# Mutating a minibinder against a Paenibacillus carrier domain-containing protein

The target was a carrier domain-containing protein from Paenibacillus.

Target sequence: MDDREQEIRKLLAQLPGGSPHLKNAGMDADLRGYGMDSLLFIHFAVVLEEHFSIEVSPEFLDIDKLYSLQKWREYIDSQDLVC

Starting binder: SEYLEIILEAFRKFLEAGSEEKLEILIGVAEEVYDRYKENKNIGMSEADIEYLEKLIRLAKDYPAEALELIKEIENQ

This is the structural model for those sequences.
């Protein structure tokens, strides 16, 4: 079941200022090579925080850690589950 | 501009949450945008936008209440 995967893709595609290449990135693609810069990364993080009702920790607010949709999916899954 | 609005939204959320570490990350990103404007004034921000950005960068770490008031002033124009 990939509903969360599709939600994350939809949110990435809806970011203002994103390049067309970014909208077509696969789940494993390194977004840094698809036009995601520091500002767009912060915007995406804020959008994801609001959508999923999470707060991204400072340690993980780092494009070198959350550089793909798959990494973001894994992070969000870890926050959504009761520890 | 849309870029300023994006930056303001992030600052407001991080300032209200009180996350000093996330604010430092955001300040660094805002400084990169400021530096790009100084190198190439055609990045889609007006001089007024960049002046607000500069003020926000100065206030955010040390004067969070003043930074939040600046954000409210900008959002109300």
């Amino acid at each position: 079941m990939d509903d969360r995967e599709q939600e994350i893709r939809k949110l990435l595609a809806q970011l203002p200022g994103g390049s067309p290449h970014l909208k077509n990135a696969g789940m494993d693609a390194d977004l840094r090579g698809y036009g995601m810069d520091s500002l767009l990364f912060i915007h995406f993080a804020v959008v994801l925080e609001e959508h999923f009702s999470i707060e991204v920790s400072p340690e993980f607010l780092d494009i070198d850690k959350l550089y793909s949709l798959q990494k973001w999916r894994e992070y969000i899954d870890s926050q959504d589950l009761v520890c | 501009s849309e870029y300023l609005e994006i930056i303001l939204e992030a600052f407001r959320k991080f300032l209200e949450a009180g996350s000093e570490e996330k604010l430092e990350i955001l300040i660094g990103v805002a400084e990169e945008v400021y530096d790009r404007y100084k190198e190439n004034k055609n990045i889609g921000m007006s001089e007024a936008d960049i002046e607000y950005l500069e003020k926000l960068i100065r206030l955010a770490k040390d004067y969070p209440a003043e930074a939040l008031e600046l954000i409210k002033e900008i959002e109300n124009q």

All structures and changes in binding described here came from prediction, not from experiment.

## Step 1: I6T+I7F+S19K+V33I

In the binder's first helix, I6 lay against target L39 and H43, and I7 against L39. Loop residue S19 only grazed target P58, as V33 in helix 2 did L39. The variant was predicted to bind far more weakly and was dropped. T6 and F7 kept the same partners, I33 leaned on L39, and K19 formed a salt bridge with target E55. These contacts did not explain the loss, though threonine would offer L39 less nonpolar surface.

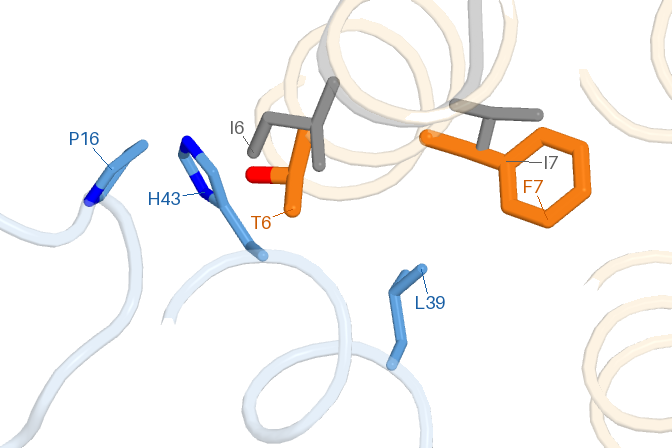
I6T and I7F near target P16, L39 and H43, with old side chains in gray, new ones in orange and target residues in blue. Dashes in these pictures mark polar contacts in a single prediction; the text goes by what most predictions agree on, which may be fewer bonds.

## Step 2: E9A+F14L+K22I+L26D

Binder E9 touched target V46 near the like-charged E50, F14 covered V46 and L61, and L26 brushed I42. K22, in helix 2, made a salt bridge with target E49, hydrogen-bonded to the V56 backbone and rested on P58 and L61. Together the mutations were expected to hurt badly, and no reliable complex emerged. Isoleucine could not make lysine's polar bonds, and aspartate put a charge beside hydrophobic I42; either might have contributed.

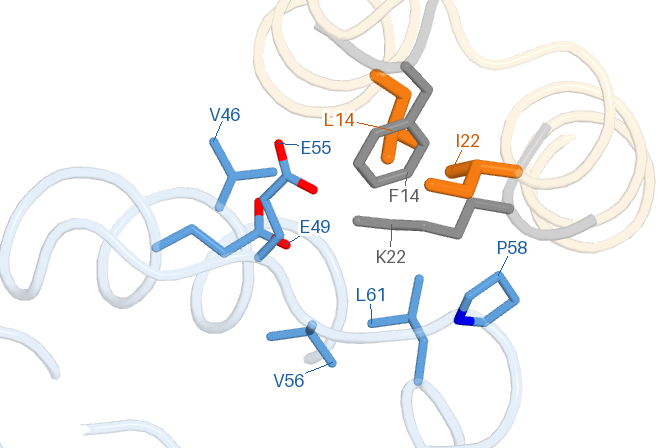
K22I and F14L with target V46, E49, V56, P58 and L61.

## Step 3: L26F+E69K

Binder L26 just reached target I42, while E69, in helix 4, had no lasting contact with the target. By the model, this pair was less likely to bind, so the starting sequence remained the working design. F26 settled against target L39 and I42, but binder F14 lost target L61. The larger ring may have disturbed nearby packing, although the distant charge reversal could also have been responsible.

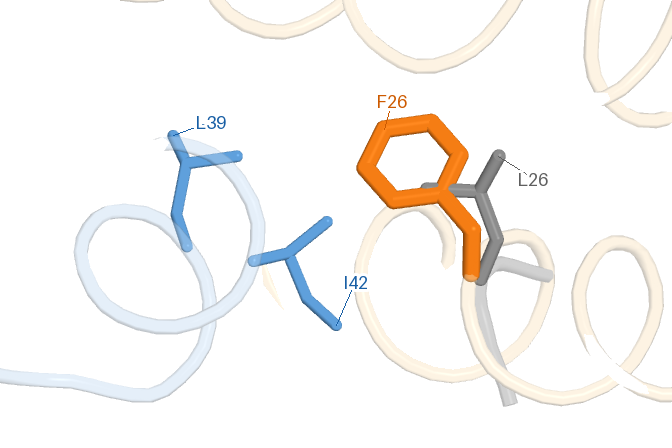
L26F beside target L39 and I42.

## Step 4: I6L+F14L+E21W+V29T

Binder I6 met target L39 and H43, and F14 met V46 and L61. On helix 2, E21 rested on target P58, and V29 on S38 and L39. Predicted binding was much weaker, with no dependable placement of the binder, and the variant was discarded. Reshaping several hydrophobic contacts at once probably spoiled the fit.

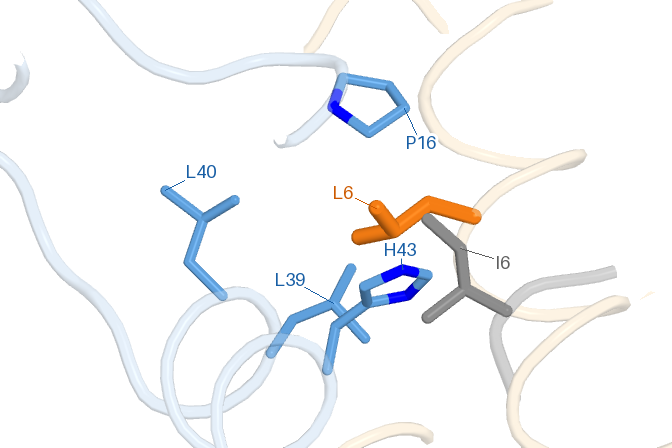
I6L near target P16, L39, L40 and H43.

## Step 5: K13E+V29S

Binder K13 formed a salt bridge with target E50, and V29 sat against S38 and L39. The model made this variant far less likely to bind and could not dock it convincingly. Glutamate would turn an attraction to E50 into repulsion, while serine would remove nonpolar bulk beside L39. Both were plausible reasons for its rejection.

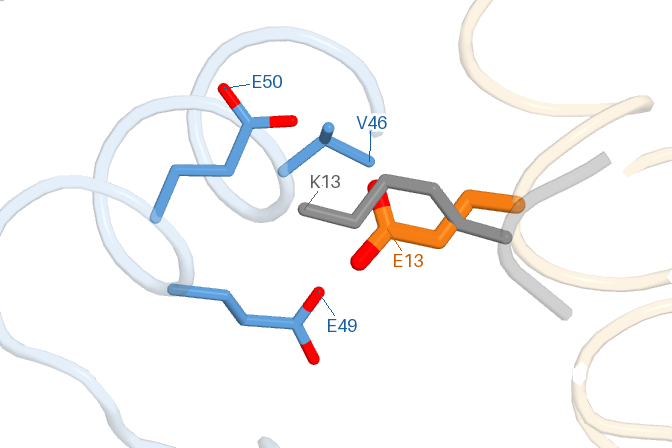
K13E with target V46, E49 and E50.

## Step 6: E2K+E9A+E21I+L26E

Binder E2 and L26 made glancing contact with target P16 and I42, respectively, while E9 lay on V46 and E21 on P58. The set was expected to hurt greatly and was not kept. Its binding geometry was unresolved, but, as in step 2, an acid at position 26 beside I42 was a suspect.

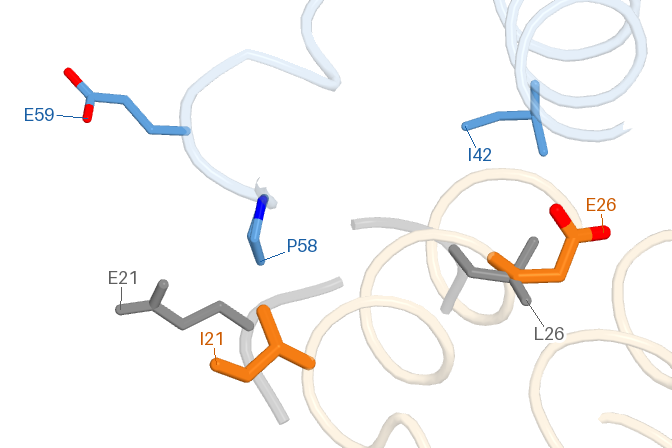
E21I and L26E near target I42, P58 and E59.

## Step 7: E2M+A17E

These mutations sat at opposite ends of helix 1, where E2 skimmed target P16 and A17 made no consistent contact. The variant was predicted to bind more tightly and became the working design. M2 lay against P16, and E17 against target E55, despite the nearby negative charges of E49 and E55. Binder F14 gained target I42, while binder R36 lost its salt bridge to target D37. The added packing may have outweighed the electrostatic costs.

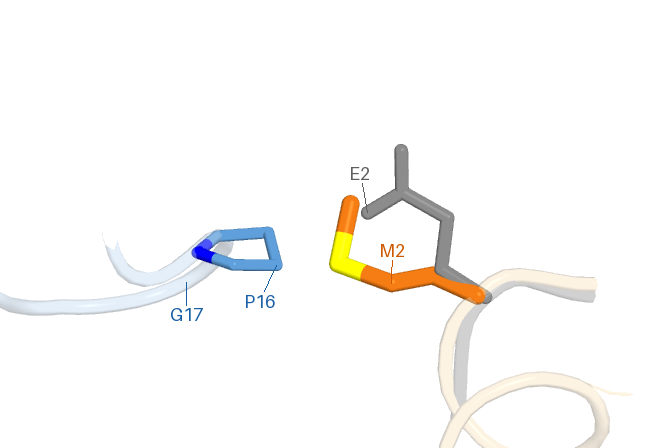
E2M beside target P16 and G17.

## Step 8: L4F+E5P+A10I+L26F

Binder L4 and E5, early in helix 1, did not engage the target. A10 only just reached target I42 and V46, and L26 brushed I42. This combination was expected to help, and all four mutations were carried forward.

F4 and P5 stayed clear of the target, but I10 fitted against I42, H43 and V46, and F26 against L39 and I42. Binder V29 also gained I42, while E9 lost V46. Larger hydrophobic side chains probably filled spare room around I42. Since L26F had also been part of the weaker prediction in step 3, any benefit from it seemed to depend on the accompanying mutations.

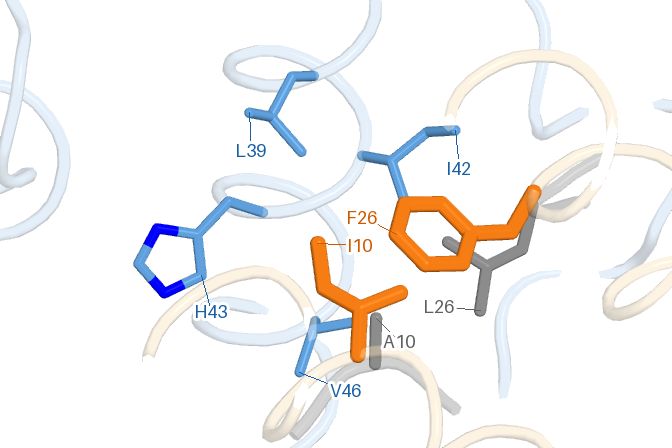
A10I and L26F with target L39, I42, H43 and V46.

## Step 9: E17P+K22A

Binder E17 leaned on target E55, and K22 bonded to E49 and the V56 backbone while lying over P58 and L61. By the model, binding became less likely, and the working design stood. P17 left the interface, A22 scarcely reached P58 and L61, and binder I10, K13 and V29 lost contacts too. Removing lysine's reach and charge probably loosened this edge, though proline may also have distorted the end of helix 1.

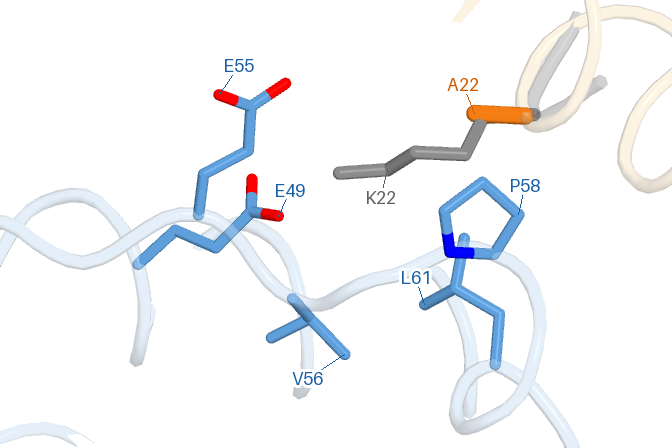
K22A near target E49, V56, P58 and L61.

## Step 10: Y3I+K22M

Binder Y3 now only grazed target L39, while K22 retained its polar and nonpolar contacts. The pair was predicted to bind much more weakly and was set aside. I3 still grazed L39. M22 kept target P58 and L61 but lost the bonds to E49 and V56. Binder K13 picked up a salt bridge to E49, yet I10 lost V46 and F14 lost L61. With step 9, this suggested that lysine's charged tip mattered beyond its hydrocarbon stem.

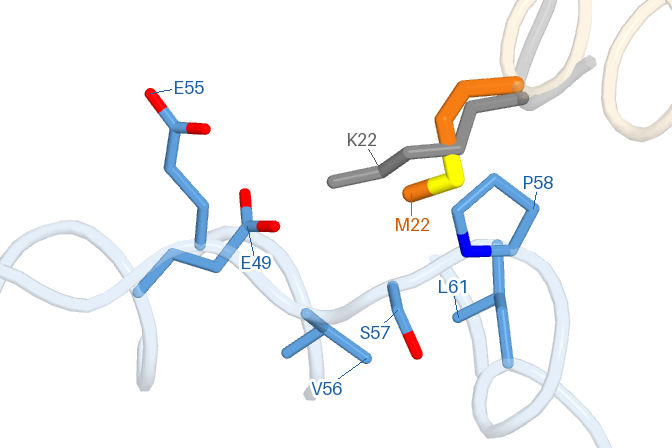
K22M with target E49, V56, P58 and L61.

## Step 11: M2Y+I6G+E9K+V29N

By this point binder M2 had no persistent partner. I6 rested on target H43, E9 hydrogen-bonded to it, and V29 touched S38, L39 and I42. The mutations were expected to hurt severely and were not retained. The binder shifted to a different pose, with Y2 and G6 barely reaching target V46 and K9 disengaged. N29 hydrogen-bonded to S38 and kept I42 but lost L39. Giving up the hold on H43 may have let the binder slide.

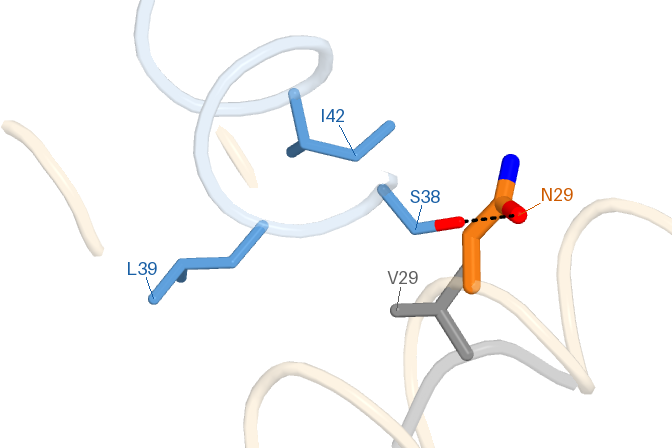
V29N beside target S38, L39 and I42.

## Step 12: M2L+E9D+F14V+E17L

Along helix 1, M2 was free, E9 bonded to target H43, F14 spanned I42, V46 and L61, and E17 touched E55. This variant was far less likely to bind, by the model, and was dropped. D9 and V14 lost their partners, while L2 and L17 merely brushed target G17 and E55. Binder K13, F26 and V29 also shed contacts. Aspartate and valine were probably too short to reach across.

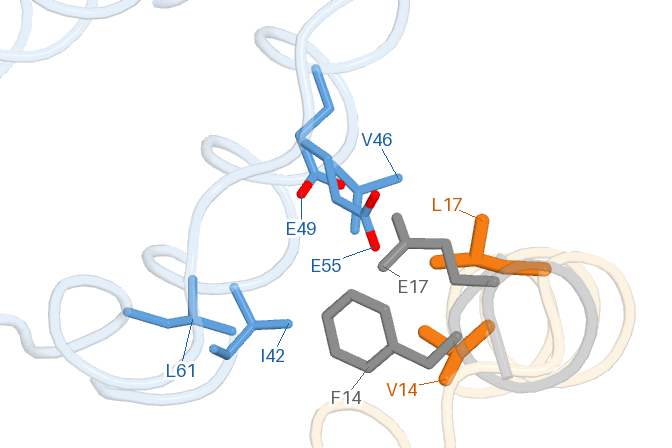
F14V and E17L with target I42, V46, E49, E55 and L61.

## Step 13: I6L+E9Q+E17A+F26N

Binder I6 and E9 both engaged target H43, E17 lay by E55, and F26 covered L39 and I42. Predicted binding fell sharply, leaving no trustworthy complex and the working design unchanged. Swapping the ring at position 26 for a small polar amide was a likely contributor, though subtler changes around H43 could have added to it.

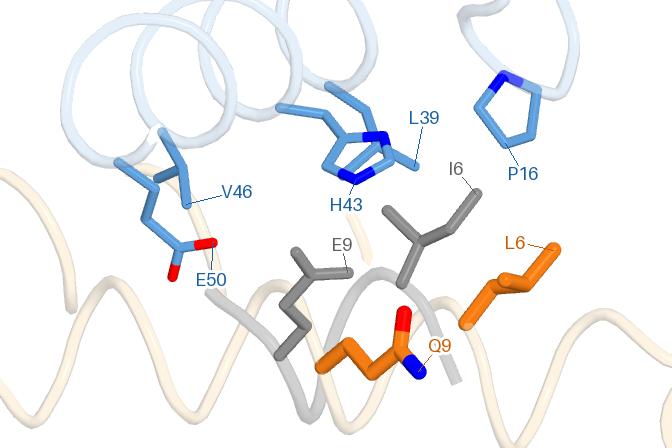
I6L and E9Q near target L39, H43, V46 and E50, overlaid on the earlier design's pose.

## Step 14: I6L+I25E

Binder I6 sat against target H43, and I25, in helix 2, against P58 and L61. The pair was expected to hurt considerably and was rejected. No convincing arrangement was found, perhaps because glutamate brought a charge onto a nonpolar surface. I6L had also appeared in steps 4 and 13, however, so it could not be cleared.

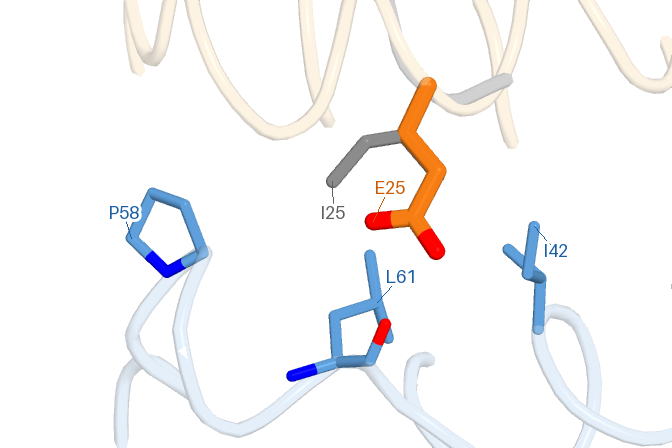
I25E near target I42, P58 and L61, overlaid on the earlier design's pose.

## Step 15: E17K+F26R

Binder E17 lay close to the acidic target residues E49 and E55, and F26 rested on L39 and I42. The model found the variant much less likely to bind and could not place it reliably, so it was not kept. Lysine would seem to suit those acids, making arginine's charge against the hydrophobic patch the likelier cause.

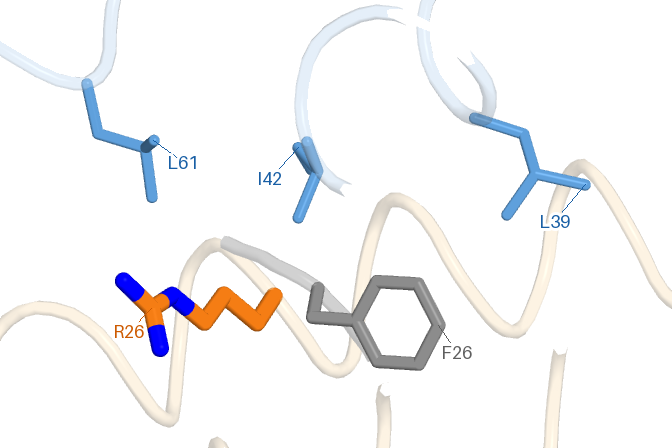
F26R near target L39, I42 and L61, overlaid on the earlier design's pose.

## Step 16: I7P+F26E+K38R+K41P

Binder I7 contacted target L39, and F26 both L39 and I42. Binder K38, in helix 2, and K41, in the following loop, had no regular partners. The variant was predicted to bind far more weakly, with no credible docking, and was discarded. Proline could have disrupted helix 1, and glutamate again placed a charge at position 26.

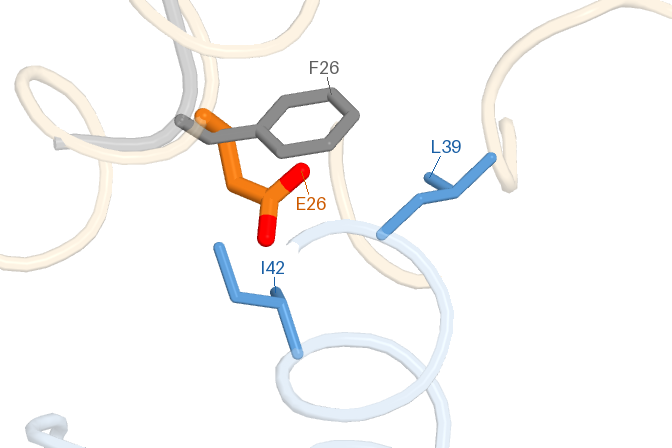
F26E near target L39 and I42, overlaid on the earlier design's pose.

## Step 17: Y3E+Y37A

Binder Y3 made only slight contact with target L39, and Y37, in helix 2, stood apart from the interface. These mutations were expected to help and were kept. E3 now lay against L39, presumably through its methylene groups, while A37 remained out of contact. Glutamate might also have stabilized the start of helix 1, but the contacts alone explained little of the gain.

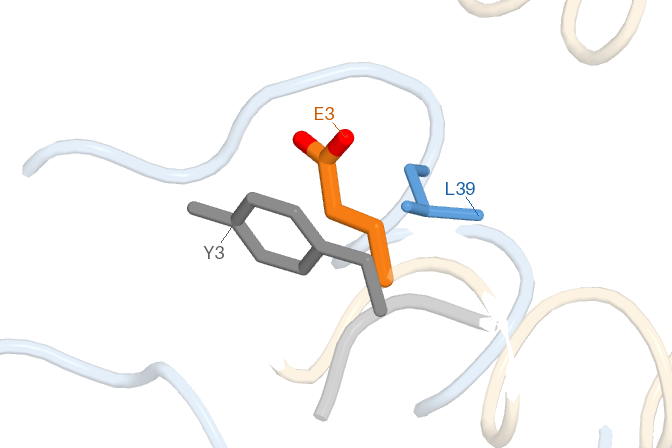
Y3E beside target L39.

## The final design

Step 17 gave the best design, which carried E2M+Y3E+L4F+E5P+A10I+A17E+L26F+Y37A. It had a confidently modelled interface and was predicted to bind far more tightly than the starting binder.

Final binder: SMEFPIILEIFRKFLEEGSEEKLEIFIGVAEEVYDRAKENKNIGMSEADIEYLEKLIRLAKDYPAEALELIKEIENQ

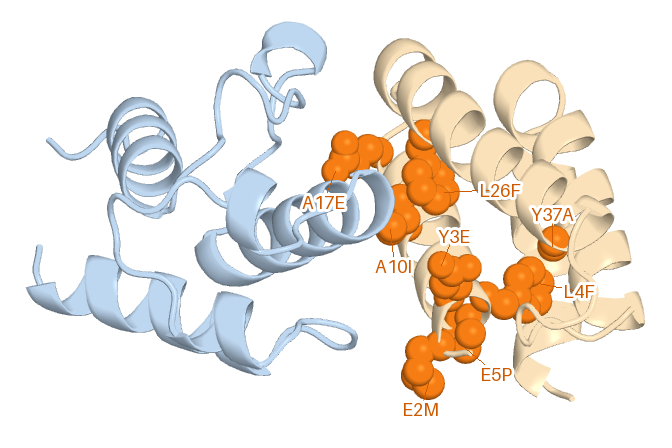
The final complex, with the target in pale blue, the binder in pale orange and side chains that differ from the start as orange spheres.

## What this target wants from a binder

The predictions favored broad hydrophobic coverage of target L39, I42, H43 and V46, extending to P58 and L61. Binder I6, I7, I10 and F14 supplied it from helix 1, and I25, F26 and V29 from helix 2. Isoleucine at 10 and phenylalanine at 26 were favored in combination, and position 14 appeared to need its large ring.

Around that core, the predictions favored lysine at binder position 22, bonding to target E49 and the V56 backbone, and glutamate at 9, long enough to reach H43. Binder K13 ended up against target V46 and E49, with E3, E17 and E21 lining the rim at L39, E55 and P58.

The models argued against charged or small polar residues at binder positions 25, 26 and 29, smaller side chains at 14, and replacing I6 or K22. An extra salt bridge or hydrogen bond did not rescue variants that also altered the core. Because every step combined mutations, these preferences remained inferences about individual positions.